# Fitting a nanobody to a BolA-like protein

This site on a BolA-like protein poses a mixed chemical problem. Its strands offer small alanines and backbone groups, while the neighbouring helices set arginine, histidine and tyrosine among nonpolar side chains. A binder must cover the greasy surface and compensate any polar group it takes away from water.

The target's sequence is: MPMDARDIETMIKAALPDAQVTIRDLAGDGDHYAATVISESFRGKSRVQQHQIVYQSLKGQMGGVLHALALQTGVPDA

The starting nanobody's sequence is: EVQLLESGGGEVQPGGSLRLSCAASGFTSDDITSSWYRQAPGKQREWVSVIDSVGLIFYAESVKGRFTISRDNAKNTLYLQMSSLRAEDTAVYYCAKIDLSRRSPPQLYWGQGTLVTVKP

All structures and outcomes here are computed from a structural model and remain unverified by measurement. Residues are numbered sequentially along each chain, not by an antibody scheme. Every swap is made in the binder, on the best design so far, called the template.

## 1. V54E/L108D

V54 in CDR2 rests against target R47, V48 and H51, and L108 in CDR3 against target L26 and H32. Verdict on V54E/L108D?

Strongly detrimental, by prediction. The model finds no reliable placement for the binder. Burying carboxylates where nonpolar side chains sat is probably costly, though the two swaps cannot be judged separately.

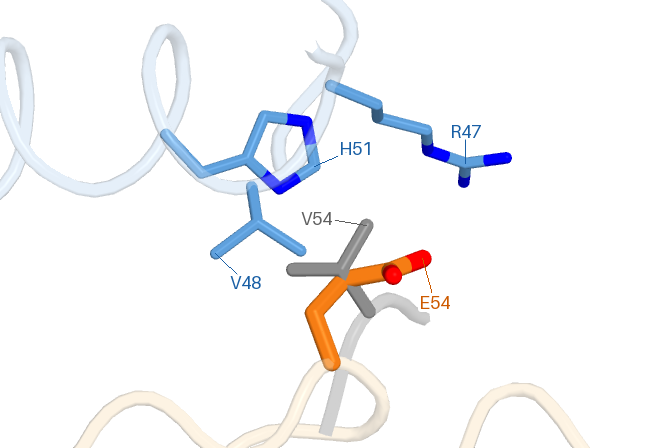
V54E beside target R47, V48 and H51, with the old side chain grey, the new one orange and target residues blue. These views use one predicted model apiece and draw its polar contacts as dashes; some don't hold up in repeat predictions, and the text doesn't count them.

## 2. L100K

L100 in CDR3 lies on target A70, L71 and Q72, with a backbone hydrogen bond to Q72. Is L100K deleterious to binding of the target?

No, it is predicted to be neutral, and the template stays. Lysine keeps the backbone bond, gives up target L71, reaches A34 and A35, and hydrogen-bonds to T36. These gains may just offset the cost of partly burying a charge.

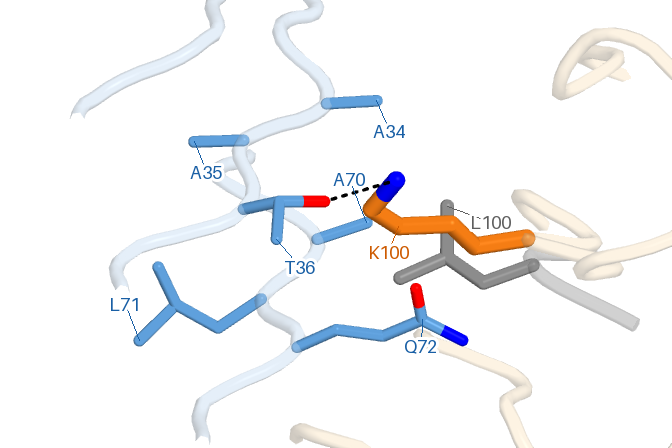
L100K with target A34, A35, T36, A70, L71 and Q72.

## 3. D31K/L100H

The binder's D31, in CDR1, forms a salt bridge with target R47 and a hydrogen bond to Q72. L100 covers target A70, L71 and Q72. How is the thermodynamic favourability of binding affected by D31K/L100H?

It goes up in the model, and this variant becomes the template. H100 keeps leucine's contacts, adds target A34 and A35, and hydrogen-bonds to T36 and the A35 backbone. Binder R102 also settles against target Q72. K31, however, loses the salt bridge and puts a positive charge near target R47. The gains along the strands may outweigh that repulsion, but neither swap is tested alone.

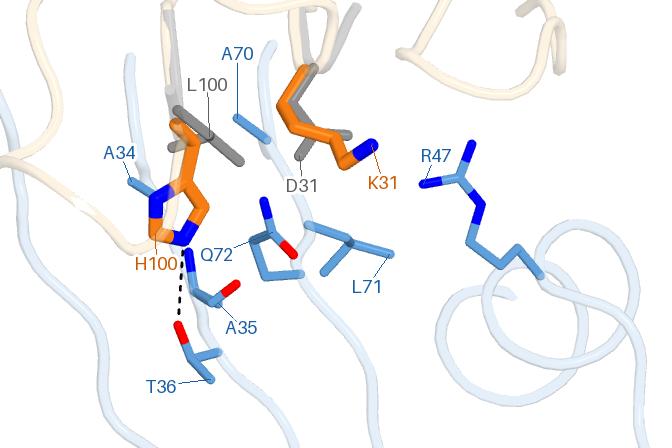
D31K/L100H with target A34, A35, T36, R47, A70, L71 and Q72.

## 4. D52T/S53R

In CDR2, D52 hydrogen-bonds to target H51 and Y55 and leans on the tyrosine, while S53 only grazes target H51 and L71. Verdict on D52T/S53R?

Severely detrimental, the model predicts, and no trustworthy bound arrangement emerges. Losing aspartate's hydrogen bonds could be responsible, as could adding a bulky cation near the target's helix.

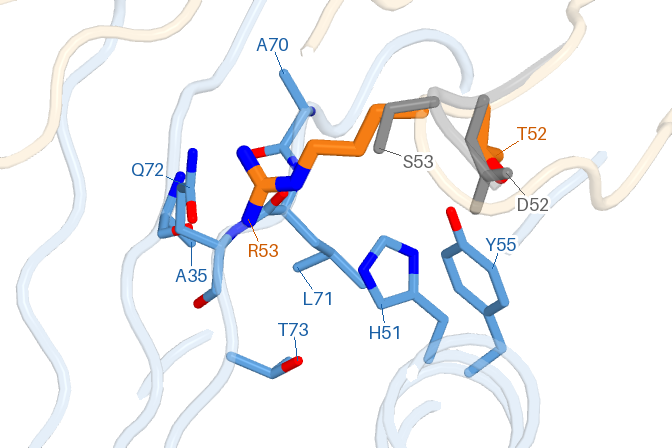
D52T/S53R laid onto the template's pose, with target residues including H51, Y55 and L71.

## 5. D52T

Here S53 stays, and only D52, the partner of target H51 and Y55, changes. Is D52T deleterious to binding?

Yes, it is predicted to be highly deleterious. Threonine still touches target Y55 but makes neither hydrogen bond, and binder L56 comes away from target V48 and H51. A lone hydroxyl apparently cannot replace a carboxylate serving both partners. This swap could by itself account for the preceding loss.

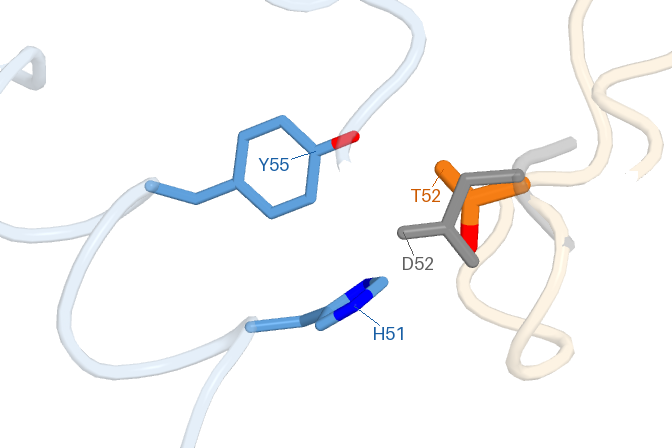
D52T with target H51 and Y55.

## 6. R102H/P106F

In CDR3, R102 lies against target Q72 and hydrogen-bonds to the T73 backbone. P106 sits on target R24, L26 and A34. How does R102H/P106F affect the favourability of binding?

The computed favourability falls sharply. H102 only brushes target Q72, while F106 contacts target L26, A34 and Q72 and makes a backbone hydrogen bond to R24. Binder H100 loses its hold on target A34, A35 and T36. The pair may reshape the loop, since proline restrains a backbone in a way phenylalanine cannot.

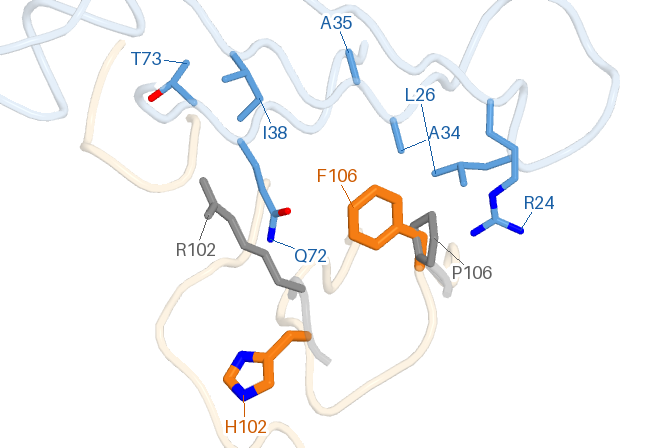
R102H/P106F with target residues including R24, L26, A34, Q72 and T73.

## 7. S101I

S101 in CDR3 makes only glancing contact with target Q72. Verdict on S101I?

Detrimental, as modelled. Isoleucine engages that glutamine no better, and neighbouring R102 stops resting against it. A branched, greasy side chain here may disturb the loop without burying enough surface to compensate.

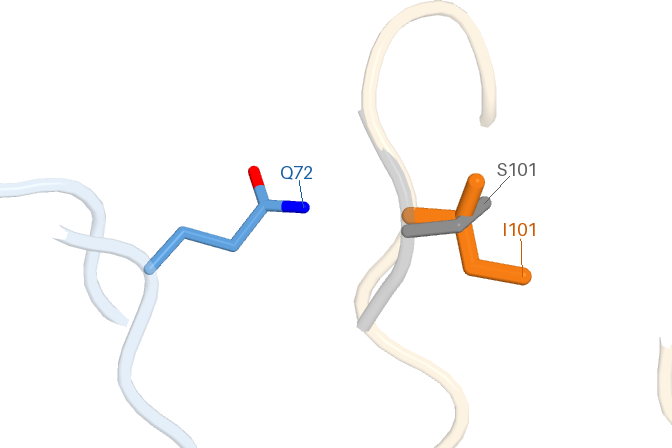
S101I with target Q72.

## 8. K31N

K31 in CDR1 sits close to target R47, which is also positive. Is K31N deleterious to binding?

No; it is predicted to be advantageous, and N31 joins H100 in the template. Asparagine hydrogen-bonds to target R47 and the L71 backbone and lies against Q72. Binder S53 also regains the hydrogen bond to target R47 that it had in the starting design. The likely reason is that a neutral amide removes the repulsion and can both accept and donate hydrogen bonds.

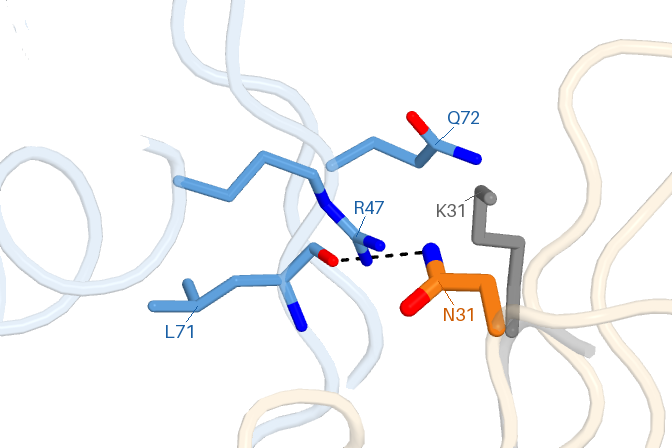
K31N with target R47, L71 and Q72.

## 9. H100Y/P106W

H100 spans the target's strands, hydrogen-bonding to T36 and the A35 backbone, and P106 rests on target R24, L26 and A34. What does H100Y/P106W do to the favourability of binding?

It is predicted to go down. The larger rings keep most of the same neighbours, but Y100 lacks the bond to the target's A35 backbone. Binder N31 loses target R47 and Q72, and binder L108 loses target L26. The combined bulk may shift the binder enough to loosen contacts elsewhere.

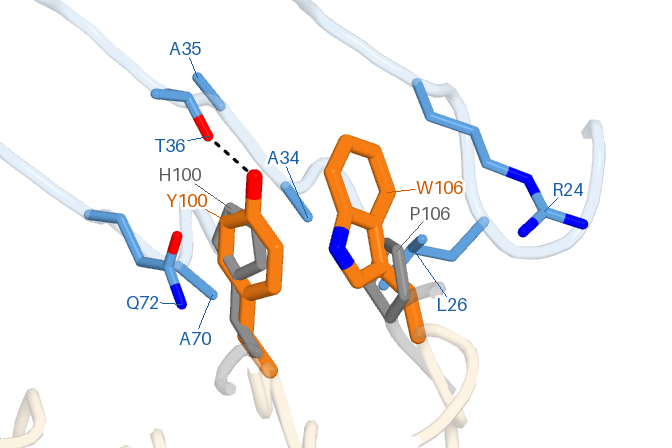
H100Y/P106W with target R24, L26, A34, A35, T36, A70 and Q72.

## 10. S53Y

S53 in CDR2 now hydrogen-bonds to target R47. Verdict on S53Y?

Detrimental, according to the model. Tyrosine also bonds to target R47 and adds packing against R47 and H51. Yet binder N31 loses target R47 and Q72, and binder H100 loses its bond to target T36. The ring seems to win its contacts at the expense of the surrounding polar network.

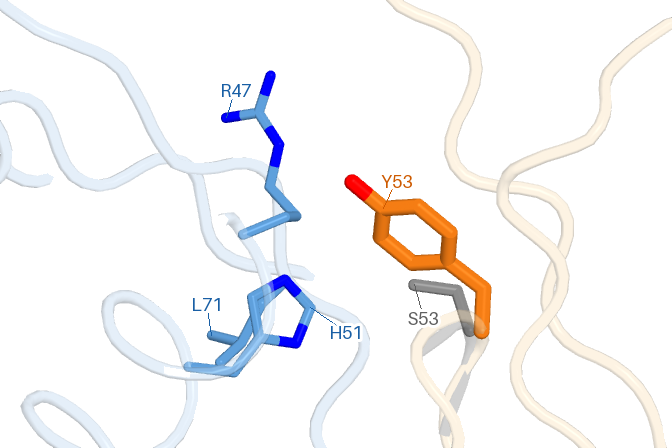
S53Y with target R47, H51 and L71.

## 11. R102Y

R102 in CDR3 lies along target Q72 and hydrogen-bonds to it and to the T73 backbone. Is R102Y deleterious to binding?

No, the expected effect is neutral, and the template keeps arginine. Tyrosine stays against target Q72 without either bond. Binder S101 gains a backbone hydrogen bond to that glutamine, while binder N31 slips off it. Either these changes balance, or arginine's bonds are worth little more than bonds to water.

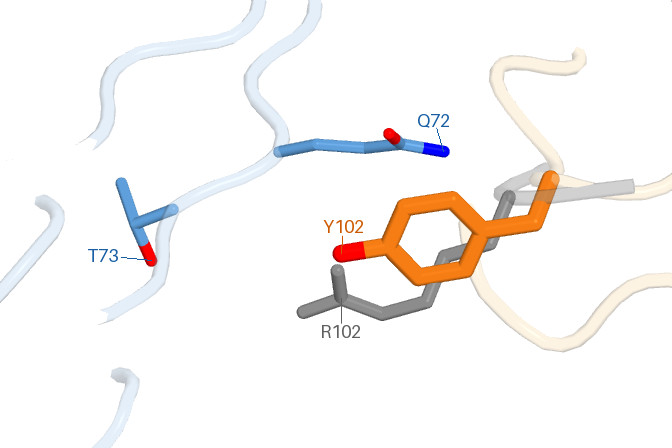
R102Y with target Q72 and T73.

## 12. I98V/R102S

I98 in CDR3 contacts target L26 and A70, while R102 engages target Q72 and T73. How is the thermodynamic favourability of binding affected by I98V/R102S?

It goes down in the prediction. Valine keeps both partners, but serine hardly reaches target Q72. Binder N31 parts from target Q72, and binder L56 from target V48. Valine, one carbon smaller, may fill the space less snugly, though its effect is not separated from serine's.

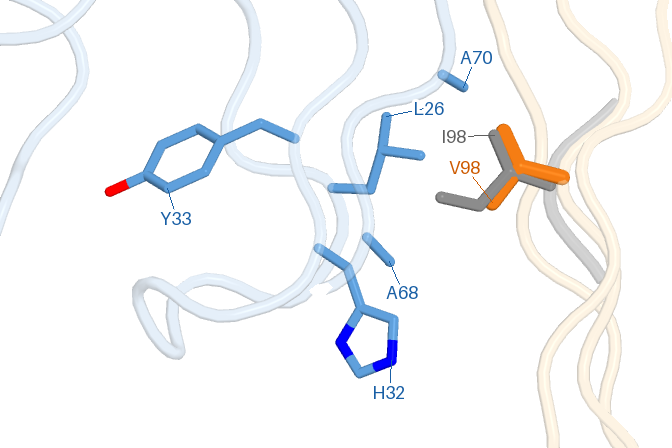
I98V with target L26, H32, Y33, A68 and A70.

## 13. T33I/S53Q

T33 in CDR1 touches target A70, and S53 in CDR2 bonds to target R47. Verdict on T33I/S53Q?

Predicted to be detrimental. Isoleucine spreads over target A68, L69 and A70. Glutamine trades the bond to target R47 for one to the L71 backbone and touches H51. Meanwhile binder L56 loses target H51 and Q52, so the two larger residues may lift part of CDR2 off the helix.

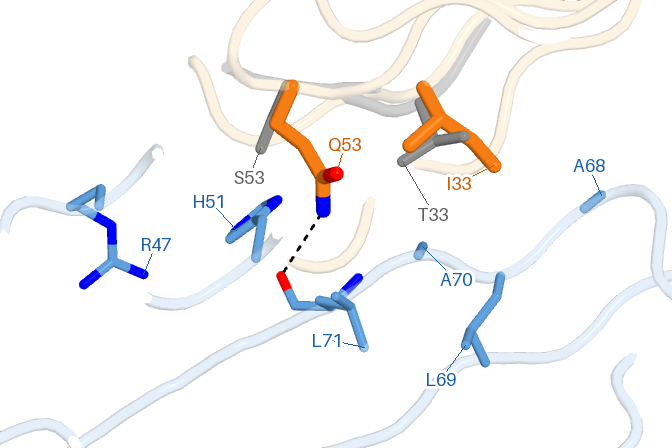
T33I/S53Q with target R47, H51, A68, L69, A70 and L71.

## 14. S53E/P106I

Binder S53 meets the target's helix at R47, and binder P106 covers target R24, L26 and A34. Is S53E/P106I deleterious to binding?

Yes, severely so in the model, which docks the binder differently. I106 now lies against target D7, T10 and M11, and E53 just skims target G60. The pair probably undermines the original fit, and contacts in the new pose cannot show which swap is responsible.

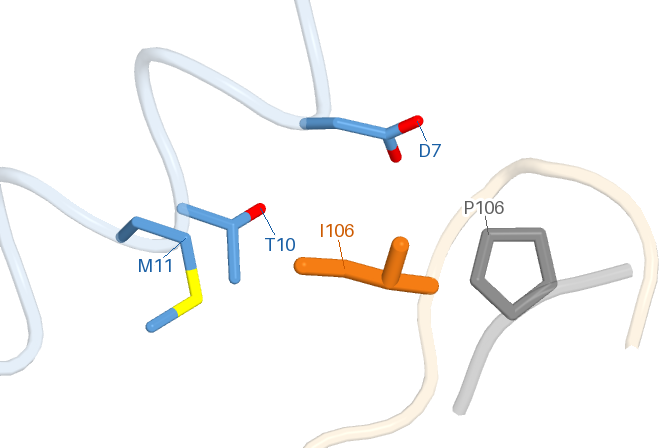
P106I with target D7, T10 and M11, the template laid onto the variant's pose.

## 15. F58L

F58 in CDR2 nestles against target Y55 and M62. How does F58L affect the favourability of binding?

The modelled favourability drops. Leucine keeps target M62 but loses Y55, and binder N31 loses its bond to target R47. Hydrophobicity alone seems insufficient here: the longer, flat ring probably suits the job of bridging tyrosine and methionine.

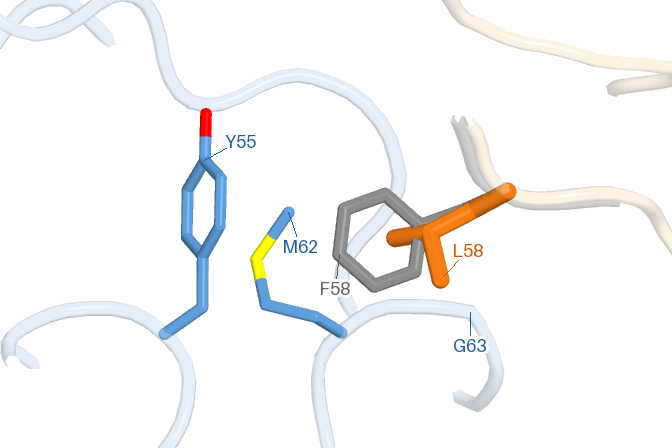
F58L with target Y55, M62 and G63.

## 16. S53I/V54I

In CDR2, S53 bonds to target R47, and V54 fits against target R47, V48 and H51. Verdict on S53I/V54I?

Strongly detrimental, as computed. I54 keeps valine's partners, and I53 touches target R47 and H51 but has no hydroxyl to bond with. Binder N31 and D52 lose their bonds to target R47 and H51 respectively, and binder L56 leaves target V48. The extra hydrocarbon probably crowds the helix and leaves its polar groups unsatisfied.

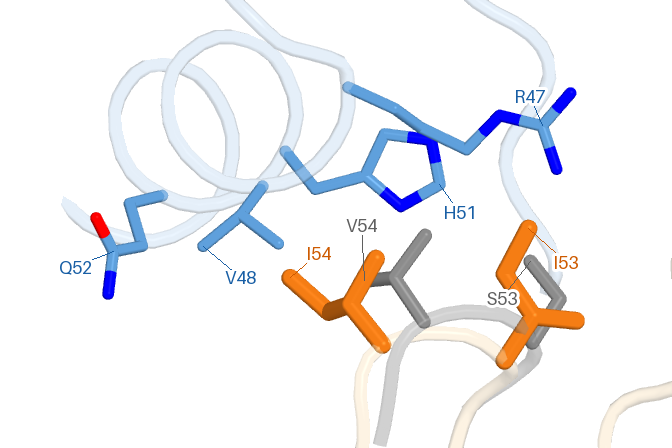
S53I/V54I with target R47, V48, H51 and Q52.

## 17. R102D

R102 in CDR3 hydrogen-bonds to target Q72 and the T73 backbone, and aspartate is shorter and oppositely charged. Is R102D deleterious to binding?

No, predicted binding is about the same, and the template stands. Aspartate scarcely meets target Q72, and binder N31 and L56 lose contact with target Q72 and V48 respectively. Tolerance of both tyrosine and aspartate suggests that position 102 contributes little. It also hints, without proof, that valine is the costly half of I98V/R102S.

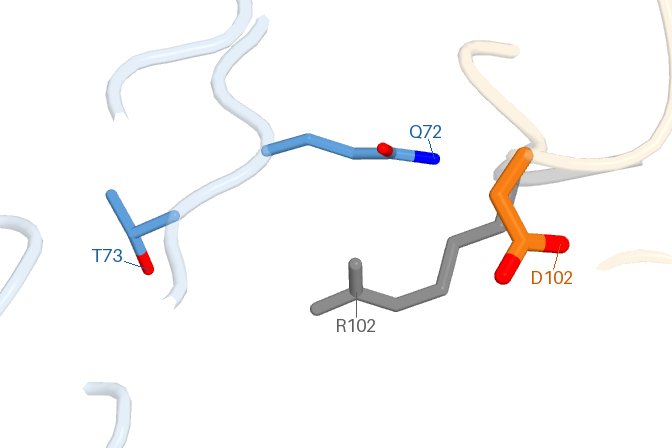
R102D with target Q72 and T73.

## What this target wants from a binder

The best design carries D31N/L100H relative to the start, with position 31 passing through lysine. It is predicted to bind far better than the starting nanobody, and its interface is modelled with confidence.

Its sequence is: EVQLLESGGGEVQPGGSLRLSCAASGFTSDNITSSWYRQAPGKQREWVSVIDSVGLIFYAESVKGRFTISRDNAKNTLYLQMSSLRAEDTAVYYCAKIDHSRRSPPQLYWGQGTLVTVKP

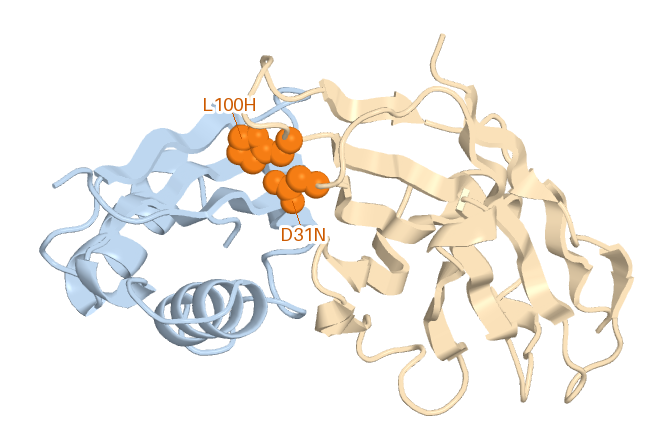
The whole final complex, with the target pale blue, the binder pale orange and side chains that differ from the start as orange spheres.

The predictions favour compact polar side chains facing the target's polar groups. Binder position 52 wants aspartate to hold target H51 and Y55. At 31, asparagine suits target R47 and the L71 backbone better than lysine does. At 53, serine is preferred, and every variant with something larger there fares worse. At 100, histidine combines packing with hydrogen bonds across the strands, though its benefit is never isolated.

Around these, the predictions favour an aromatic ring at binder position 58 and, on the weaker evidence of paired swaps, keeping T33, V54, I98, P106 and L108. Binder L56 and framework Y37, W47 and W110 also contact the target but are untested. Position 102 accepts quite different side chains.

The modelled outcomes argue against positive charge beside target R47, acids at the nonpolar contacts, isoleucine at binder position 101, and added bulk that gains local contacts while breaking hydrogen bonds elsewhere.